# Nanobody mutants against prophage P2a protein 54

The target was prophage P2a protein 54 from Bacilli, possibly a single domain of it.

Target sequence: MSFDLGKFLTEGLIDSVNNGLIPSDLATVYAGNYLVKSLITQAQVIQVSDAIVAYKAAQAEAAKQADSSLATQTEDTVH

Starting nanobody, numbered sequentially rather than by an antibody scheme: QVQLVESGGGLVQAGGSLRLSCAASGFLSVLEISAWFRRAPGKEREFVAAINGSGRITYYADSVKGRFTISRDHAKNTVSLQMNSLRPEDTAVYYCAALVLYLPGYYDIDIDEYWGQGTRVTVSA

Backbone model:
Amino acid sequence: MSFDLGKFLTEGLIDSVNNGLIPSDLATVYAGNYLVKSLITQAQVIQVSDAIVAYKAAQAEAAKQADSSLATQTEDTVH
Amino acid sequence: QVQLVESGGGLVQAGGSLRLSCAASGFLSVLEISAWFRRAPGKEREFVAAINGSGRITYYADSVKGRFTISRDHAKNTVSLQMNSLRPEDTAVYYCAALVLYLPGYYDIDIDEYWGQGTRVTVSA
Repeated sequence: MSFDLGKFLTEGLIDSVNNGLIPSDLATVYAGNYLVKSLITQAQVIQVSDAIVAYKAAQAEAAKQADSSLATQTEDTVH
Repeated sequence: QVQLVESGGGLVQAGGSLRLSCAASGFLSVLEISAWFRRAPGKEREFVAAINGSGRITYYADSVKGRFTISRDHAKNTVSLQMNSLRPEDTAVYYCAALVLYLPGYYDIDIDEYWGQGTRVTVSA
């Protein structure tokens, strides 16, 4: 009886973003279409938006740490 | 157009196992949802299990948790339902369903629902 399609769609979309399966802009388009078609709620659109913000922040932090590590390694090699 | 074809149904004794397969043609999508539903005689169609396009997220009806496993084989474009510890109350016609997303335009998304014709499972006492 209790299959929550909206929850399933929301979790699937967030998982796809977190694992790099779709770009964030496309995930936003899908969430909007799900809302217009009454498949998910506004609260669930916000859940997707929050997940995208968190994903982008994590990617930015990882890139900064990788660049710092590479720069340090390159400087050591030169010297 | 997507077509879904179920197979693997049959007659089995209680406690036995069956593996249902659902072959899909004409779609490949990360965001598709595949599901199994069943209809027992005199009852409404009920949800059994679902799996997302990547195969990473699954969901089960309480009545089948621990006994049934849904899985996806991307290379064969199939979705399977492994049914173990079968009971007479599992007797039903099992239907494969899919929710497929199309992106025909820049901001247009179409969502289509597809159903197979069903495969009969009979579990004898």

All structures and outcomes here were computed, so each verdict reflects the score of a predicted interface and not a measurement.

## CDR3 and the neighbouring CDR2

The first mutant changed the binder's isoleucine 111 to tyrosine, in CDR3, where the isoleucine lay against the target's Tyr34 and Lys37. It ranked worse than the starting design. The complex could not be modelled with confidence, so it is only a guess that the larger, more polar ring fitted this spot badly.

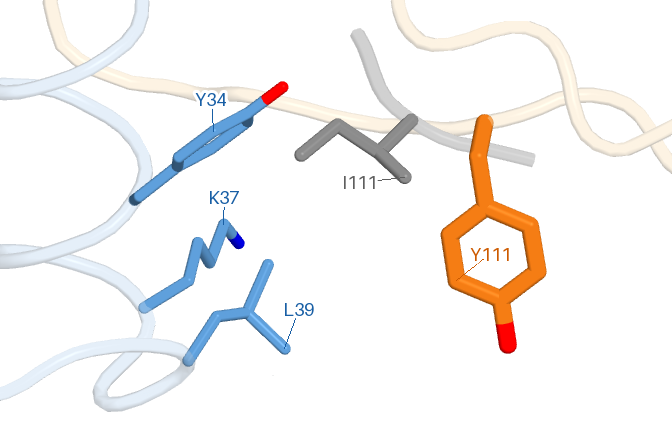
Isoleucine 111 to tyrosine, with the old side chain in gray, the new one in orange and the target's Tyr34, Lys37 and Leu39 in blue. In every panel, a dashed line is a polar contact in that particular model; the discussion ignores those that don't recur across predictions.

In CDR2, threonine 58 to proline replaced a residue that only grazed the target's Phe8. The swap was predicted to impair binding, and it gave no reliable structure. Proline removes a backbone NH and restricts the chain, which may have disturbed the binder's adjacent contact residues, Ile57 and Tyr59.

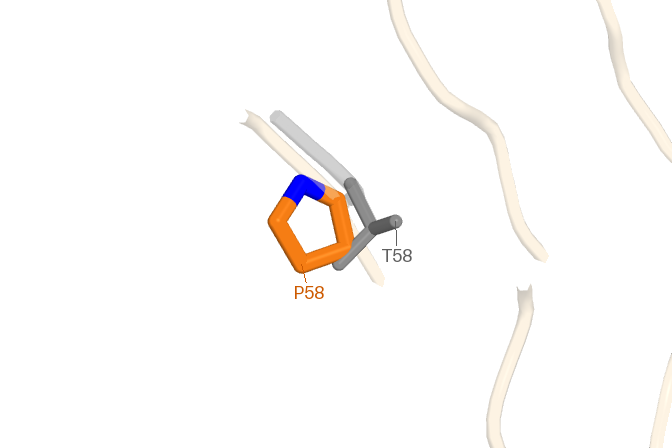
Threonine 58 to proline, with no target residue near enough to be drawn.

The next mutant combined asparagine 52 to serine and isoleucine 57 to leucine in CDR2 with isoleucine 109 to proline and aspartate 112 to glutamate in CDR3. Asn52 had touched target Phe8; Ile57, target Phe8, Glu11 and Asp15; and Ile109, target Val29, Tyr30 and Asn33. Asp112 had no persistent partner. The set was predicted to be tolerated, ranking about level with the start, and was not kept. Its placement on the target was uncertain, and the swaps may have been individually neutral or may have offset one another.

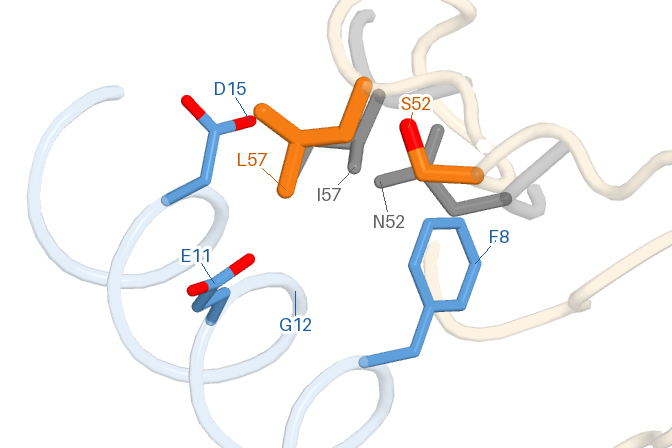
Isoleucine 57 to leucine and asparagine 52 to serine, beside target Phe8, Glu11, Gly12 and Asp15.

Leucine 103 to tyrosine altered a CDR3 residue that rested on the target's Leu26. This mutant was a poorer predicted binder than the start. No trustworthy geometry emerged, though a rigid ring could plausibly have been an awkward substitute in a leucine-to-leucine contact.

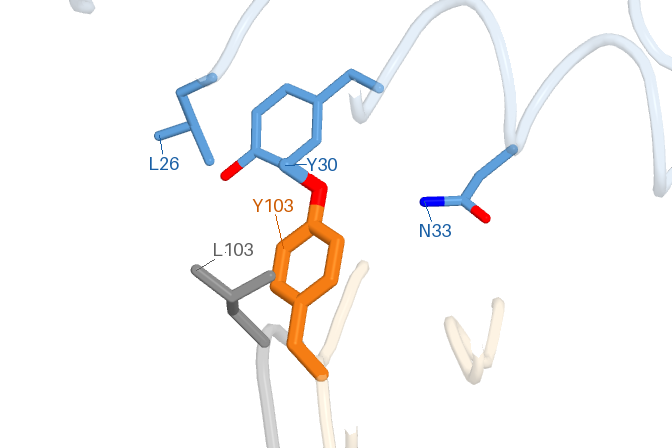
Leucine 103 to tyrosine, near target Leu26, Tyr30 and Asn33.

Another mutant spanned all three loops, with isoleucine 33 to leucine, threonine 58 to asparagine, leucine 101 to tryptophan and isoleucine 109 to phenylalanine. Ile33 in CDR1 had covered target Phe8 and Leu9, and Thr58 had skimmed Phe8. In CDR3, Leu101 had met target Tyr34, and Ile109 target Val29, Tyr30 and Asn33. The combination was inferior by the score. The added rings may have crowded CDR3, but there was no dependable model and no single swap could be blamed.

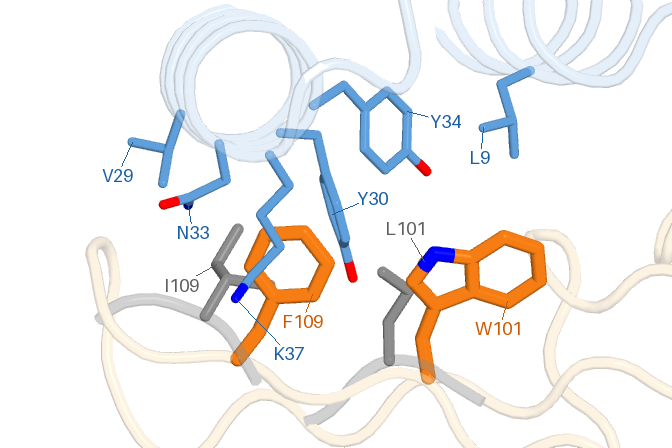
Isoleucine 109 to phenylalanine and leucine 101 to tryptophan, with target Leu9, Val29, Tyr30, Asn33, Tyr34 and Lys37.

Isoleucine 109 to tyrosine, made alone, changed that same contact with the target's Val29, Tyr30 and Asn33. It was predicted to be damaging, leaving the start as the running best. The new contacts could not be placed reliably, but the result suggested that this stretch of helix did not readily accommodate an aromatic ring at 109.

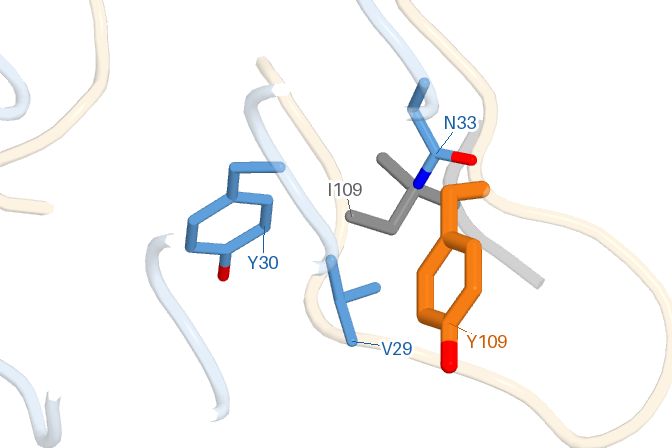
Isoleucine 109 to tyrosine, beside target Val29, Tyr30 and Asn33.

## The loops around target Asp15 and Tyr34

Isoleucine 57 to leucine then came together with three CDR3 swaps: leucine 101 to phenylalanine, proline 104 to arginine and tyrosine 107 to aspartate. Ile57 had lain on target Phe8, Glu11 and Asp15, Leu101 on target Tyr34, and Tyr107 on target Val29, while Pro104 made no lasting contact. This mutant was a better predicted binder and became the running best, with all four swaps carried forward.

Leu57 kept the same partners, and Arg104 found no steady one. Phe101 reached the target's Leu9 and Tyr30 as well as Tyr34. Asp107 gave up the Val29 contact but made a backbone hydrogen bond to target Asn33, and Ile109 gained one to target Lys37. Fuller hydrophobic packing and better backbone pairing were both plausible reasons, although this mutant could not separate them.

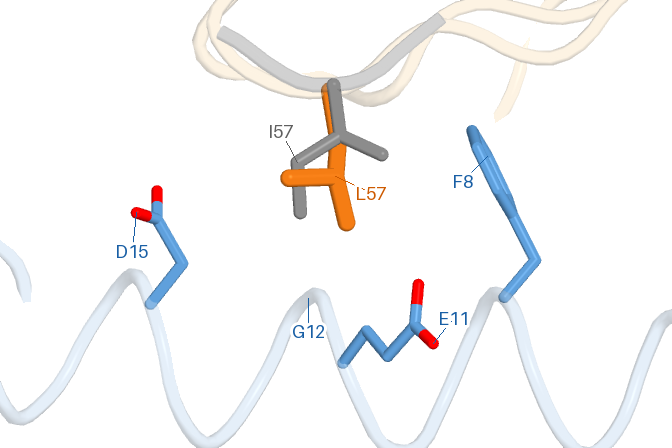
Isoleucine 57 to leucine, with target Phe8, Glu11, Gly12 and Asp15.

On that background came arginine 56 to methionine, phenylalanine 101 to arginine, leucine 103 to lysine and tyrosine 106 to arginine. Arg56 in CDR2 had formed a salt bridge with target Asp15 and a hydrogen bond to target Asn19. Phe101 had sat among target Leu9, Tyr30 and Tyr34, Leu103 against target Leu26, and Tyr106 just within reach of target Val29. The mutant ranked far worse and yielded no convincing complex. Losing the salt bridge and bringing positive charges onto a largely hydrophobic surface could each have contributed.

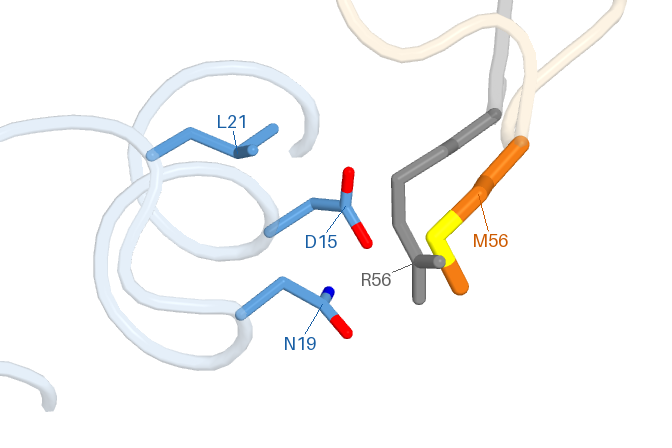
Arginine 56 to methionine, near target Asp15, Asn19 and Leu21.

Glutamate 32 to aspartate shortened a CDR1 side chain that had no consistent contact with the target. The swap was predicted to improve binding by a large margin and was carried into the running best. Asp32 had no consistent contact either, so the contacts did not explain the gain. An effect on loop shape was conceivable, since it lay between the binder's interface residues Leu31 and Ile33.

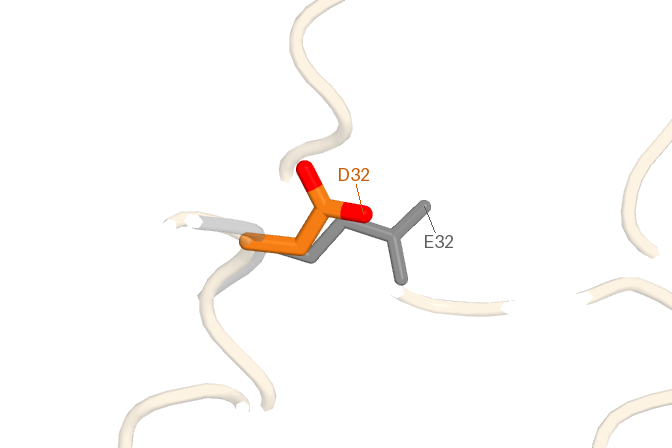
Glutamate 32 to aspartate, with no target residue close enough to show.

The following mutant carried serine 54 to valine, arginine 56 to tyrosine and tyrosine 59 to lysine in CDR2, plus phenylalanine 101 to leucine. Ser54 had brushed target Leu21, Arg56 had bonded to target Asp15 and Asn19, Tyr59 had leaned on target Phe3 and Phe8, and Phe101 on target Leu9, Tyr30 and Tyr34. It was far inferior to the running best by the score.

Val54 settled onto Leu21, but Tyr56 lost the polar bonds and scarcely reached Asn19. Lys59 still met both phenylalanines, while bringing its positive charge close to the target's Lys7. Leu101 retained only Tyr34, and Asp107 lost its backbone bond to target Asn33. Several of these changes probably shared the cost.

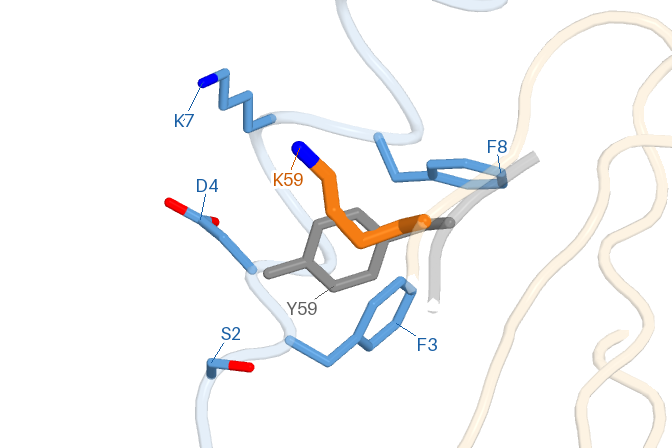
Tyrosine 59 to lysine, among target Ser2, Phe3, Asp4, Lys7 and Phe8.

Within CDR3, phenylalanine 101 to proline was combined with glycine 105 to serine, aspartate 107 to tyrosine and isoleucine 109 to leucine. Phe101 had occupied its hydrophobic patch, Gly105 had no regular partner, and Asp107 had its backbone bond to target Asn33. Ile109 had touched target Tyr30 and Asn33, with backbone bonds to Asn33 and Lys37. The set was predicted to be damaging and was dropped.

Pro101 hardly reached target Tyr30 and Tyr34, Ser105 stayed unengaged, and Tyr107 only grazed Asn33. Leu109 spread across target Tyr30, Asn33, Tyr34 and Lys37, and the binder's Leu103 and Tyr106 gained packing around target Val29. Losing the ring at 101 may have outweighed those additions.

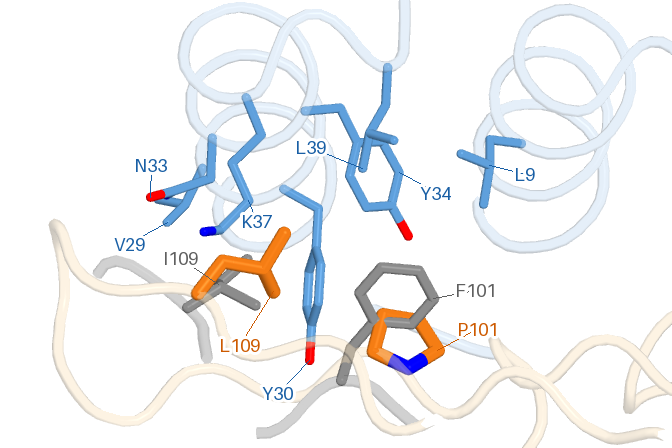
Isoleucine 109 to leucine and phenylalanine 101 to proline, with target residues including Leu9, Tyr30, Asn33, Tyr34 and Lys37.

Arginine 56 to tyrosine was next made alone, replacing the partner of the target's Asp15 and Asn19. The mutant was a far poorer predicted binder. Tyr56 lay against Asn19, but the salt bridge and hydrogen bond were gone. The site apparently favored a long, positively charged hydrogen-bond donor, a role that neither tyrosine nor the earlier methionine could fill.

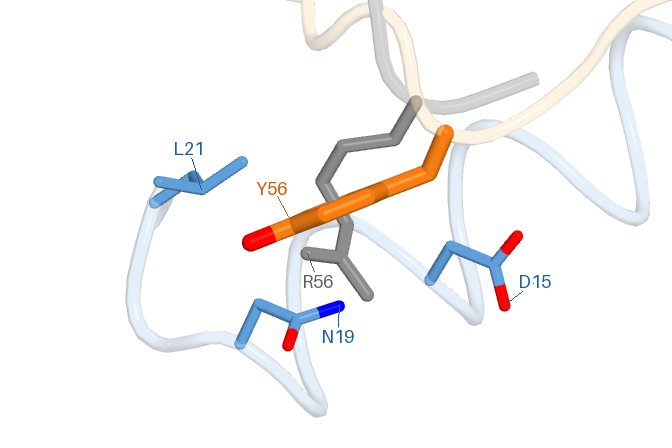
Arginine 56 to tyrosine, beside target Asp15, Asn19 and Leu21.

Phenylalanine 101 to leucine, also alone, exchanged the ring that touched the target's Leu9, Tyr30 and Tyr34. It ranked worse, so Phe101 stayed. Leucine held both tyrosines but fell short of Leu9, while the binder's Leu103 picked up target Leu26. Phenylalanine probably had the reach and flat shape to bridge the two target helices. More bulk was not necessarily useful, as tryptophan had appeared only in a combination that ranked worse.

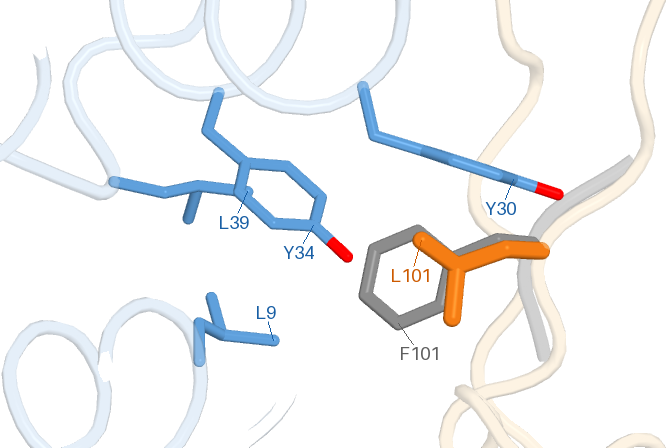
Phenylalanine 101 to leucine, with target Leu9, Tyr30, Tyr34 and Leu39.

## CDR3 along the target helix from Val29 to Lys37

Isoleucine 109 to leucine, now on its own, moved the branch point of a residue that touched target Tyr30 and Asn33 and made backbone bonds to Asn33 and Lys37. The swap was predicted to be advantageous and joined the running best.

Leu109 lay along target Asn33, Tyr34 and Lys37, keeping only the backbone bond to Lys37, and the loop's other contacts shifted. Target Tyr30 passed from the binder's Phe101 to Leu103. Tyr106 settled on target Val29 and took over from Asp107 in making a backbone bond to Asn33. Branching farther from the backbone may have let the whole loop seat more comfortably on the helix.

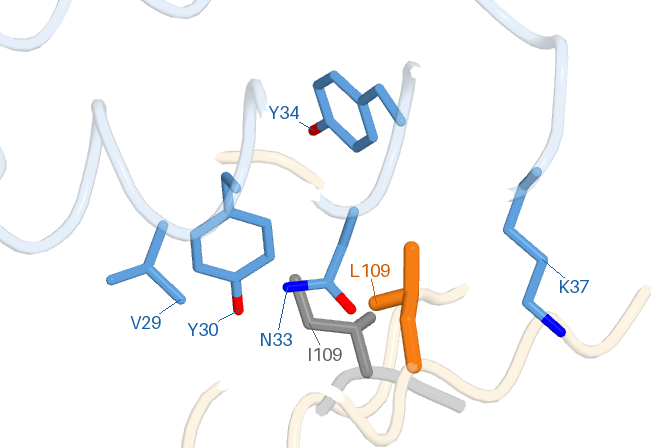
Isoleucine 109 to leucine, alongside target Val29, Tyr30, Asn33, Tyr34 and Lys37.

Leucine 109 to tyrosine then replaced this contact with the target's Asn33, Tyr34 and Lys37. It was predicted to impair binding severely. Tyr109 met target Val29 and Asn33 instead, without the backbone bond to Lys37, and Tyr106 lost its bond to Asn33. In keeping with the earlier aromatic swaps here, the ring seemed too bulky to preserve the loop's fit.

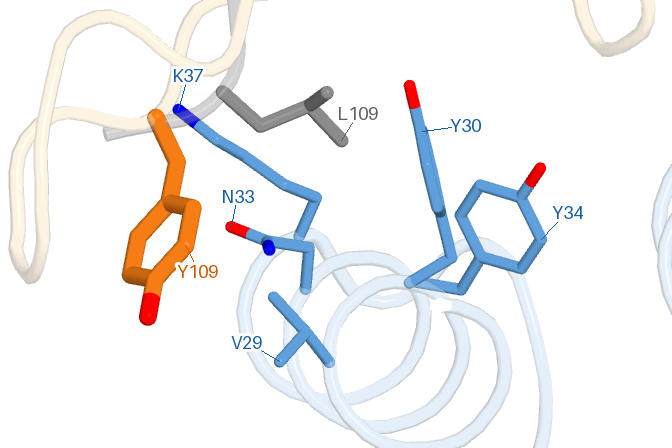
Leucine 109 to tyrosine, alongside target Val29, Tyr30, Asn33, Tyr34 and Lys37.

Leucine 103 to valine shortened a side chain that by now rested on the target's Val29 and Tyr30. The mutant ranked far below the running best. Val103 reached only Tyr30, and Tyr106 also came off Val29. The binder's Asp108 gained a backbone bond to target Asn33, but this apparently did not make up for the lost hydrophobic packing.

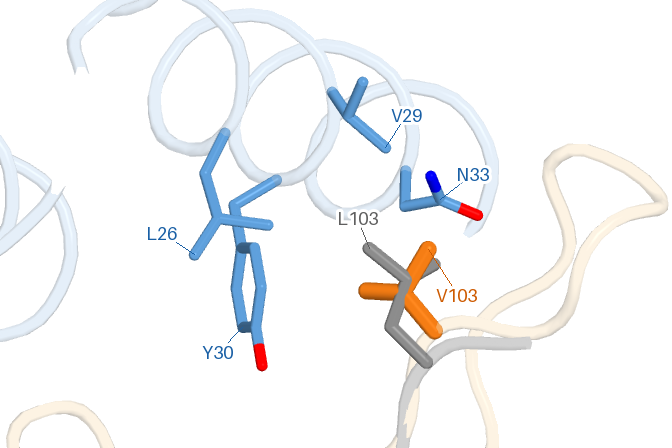
Leucine 103 to valine, near target Leu26, Val29, Tyr30 and Asn33.

Leucine 103 to proline changed the same contact with target Val29 and Tyr30. It was predicted to be highly damaging. Pro103 made only glancing contact with Tyr30, Tyr106 lost its backbone bond to target Asn33, and Leu109 no longer lay against target Lys37. Taken with valine and tyrosine, this suggested that leucine's length and aliphatic shape helped position the rest of the loop.

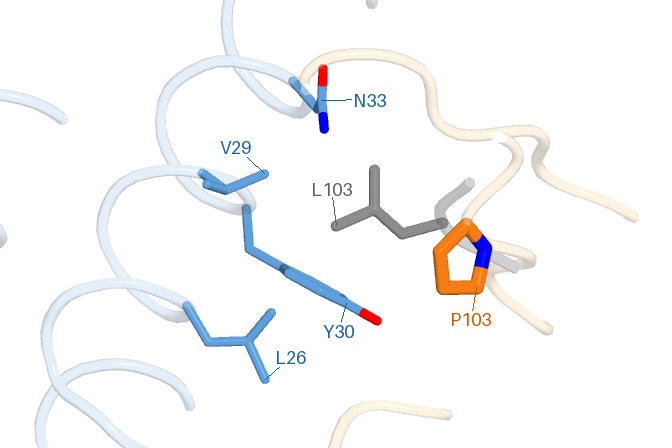
Leucine 103 to proline, near target Leu26, Val29, Tyr30 and Asn33.

## The contacts at target Phe8 and Val29

Leucine 57 to isoleucine restored the original CDR2 residue where leucine now touched the target's Phe8 and Glu11. The reversion was inferior by the score, so Leu57 remained. Ile57 kept both partners and even added target Asp15, so the contacts did not account for the result. Its branch next to the backbone may have suited the local conformation less well.

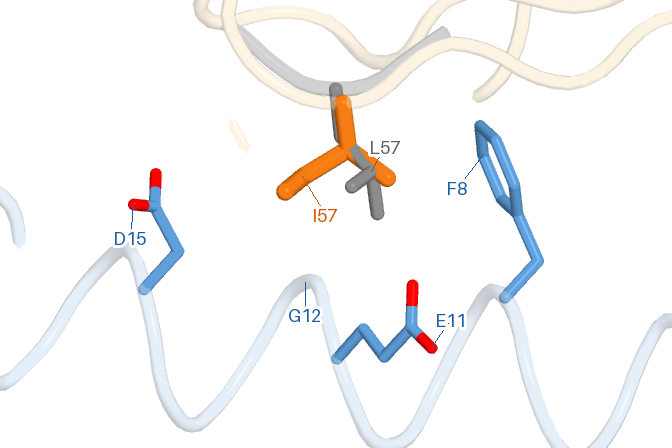
Leucine 57 to isoleucine, with target Phe8, Glu11, Gly12 and Asp15.

Tyrosine 106 to histidine exchanged the CDR3 residue that lay on target Val29 and made a backbone bond to target Asn33. The swap was predicted to be tolerated, ranking about the same, and the running best kept tyrosine. His106 preserved both interactions, presumably because a smaller ring could still cover Val29 and the backbone bond did not require tyrosine's side chain.

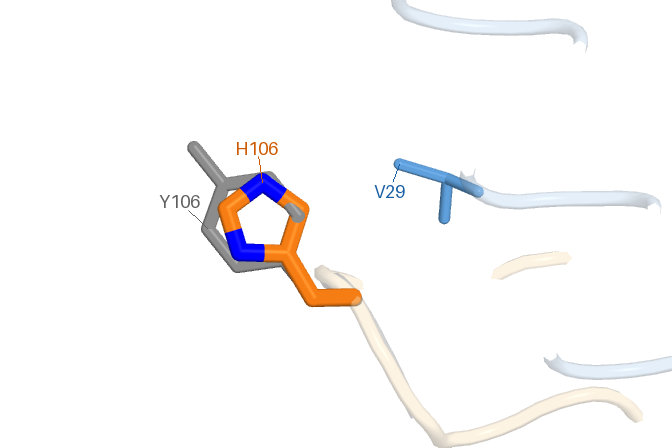
Tyrosine 106 to histidine, beside target Val29.

## The whole interface

The best design overall ranked far better than the start, and its interface was predicted with confidence. It carried glutamate 32 to aspartate, isoleucine 57 to leucine, leucine 101 to phenylalanine, proline 104 to arginine, tyrosine 107 to aspartate and isoleucine 109 to leucine.

Final sequence: QVQLVESGGGLVQAGGSLRLSCAASGFLSVLDISAWFRRAPGKEREFVAAINGSGRLTYYADSVKGRFTISRDHAKNTVSLQMNSLRPEDTAVYYCAALVFYLRGYDDLDIDEYWGQGTRVTVSA

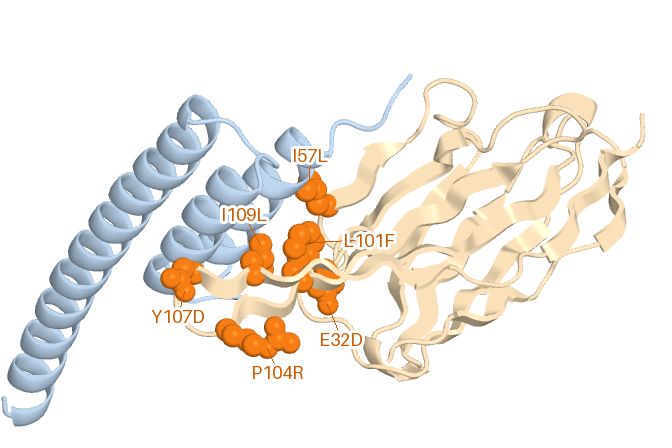
The final complex, with the target in pale blue, the binder in pale orange and the side chains that differ from the start as orange spheres.

The predictions favored a broad hydrophobic face supported by specific polar bonds. In CDR1, Val30 covered target Leu21; Leu31 met target Leu13, Ile22 and Tyr30; and Ile33 met target Phe8 and Leu9. The binder's Phe47, Ala50, Asn52 and Tyr59 gathered around target Phe3 and Phe8, and its Leu99 touched target Leu5. None of these was varied alone, so their importance rests on the modelled structure.

Single swaps gave firmer guidance. They favored arginine at 56 for target Asp15 and Asn19, leucine at 57 against target Phe8 and Glu11, and phenylalanine at 101 between target Leu9 and Tyr34. Leucines at 103 and 109 best suited the helix from Val29 to Lys37, where CDR3 also made backbone bonds to Asn33 and Lys37. Isoleucine was preferred to tyrosine at 111, while either tyrosine or histidine served at 106. Aspartate at 32 was strongly favored despite having no steady target contact, whereas the contributions of Arg104 and Asp107 were never isolated.

The predictions argued against losing the salt bridge at 56, shrinking the side chain at 101 or 103, placing tyrosine at 103, 109 or 111, and introducing proline at 58 or 103. Less certainly, because the evidence came from combined swaps, they also disfavored positive charges on the hydrophobic face of CDR3 or beside the target's Lys7.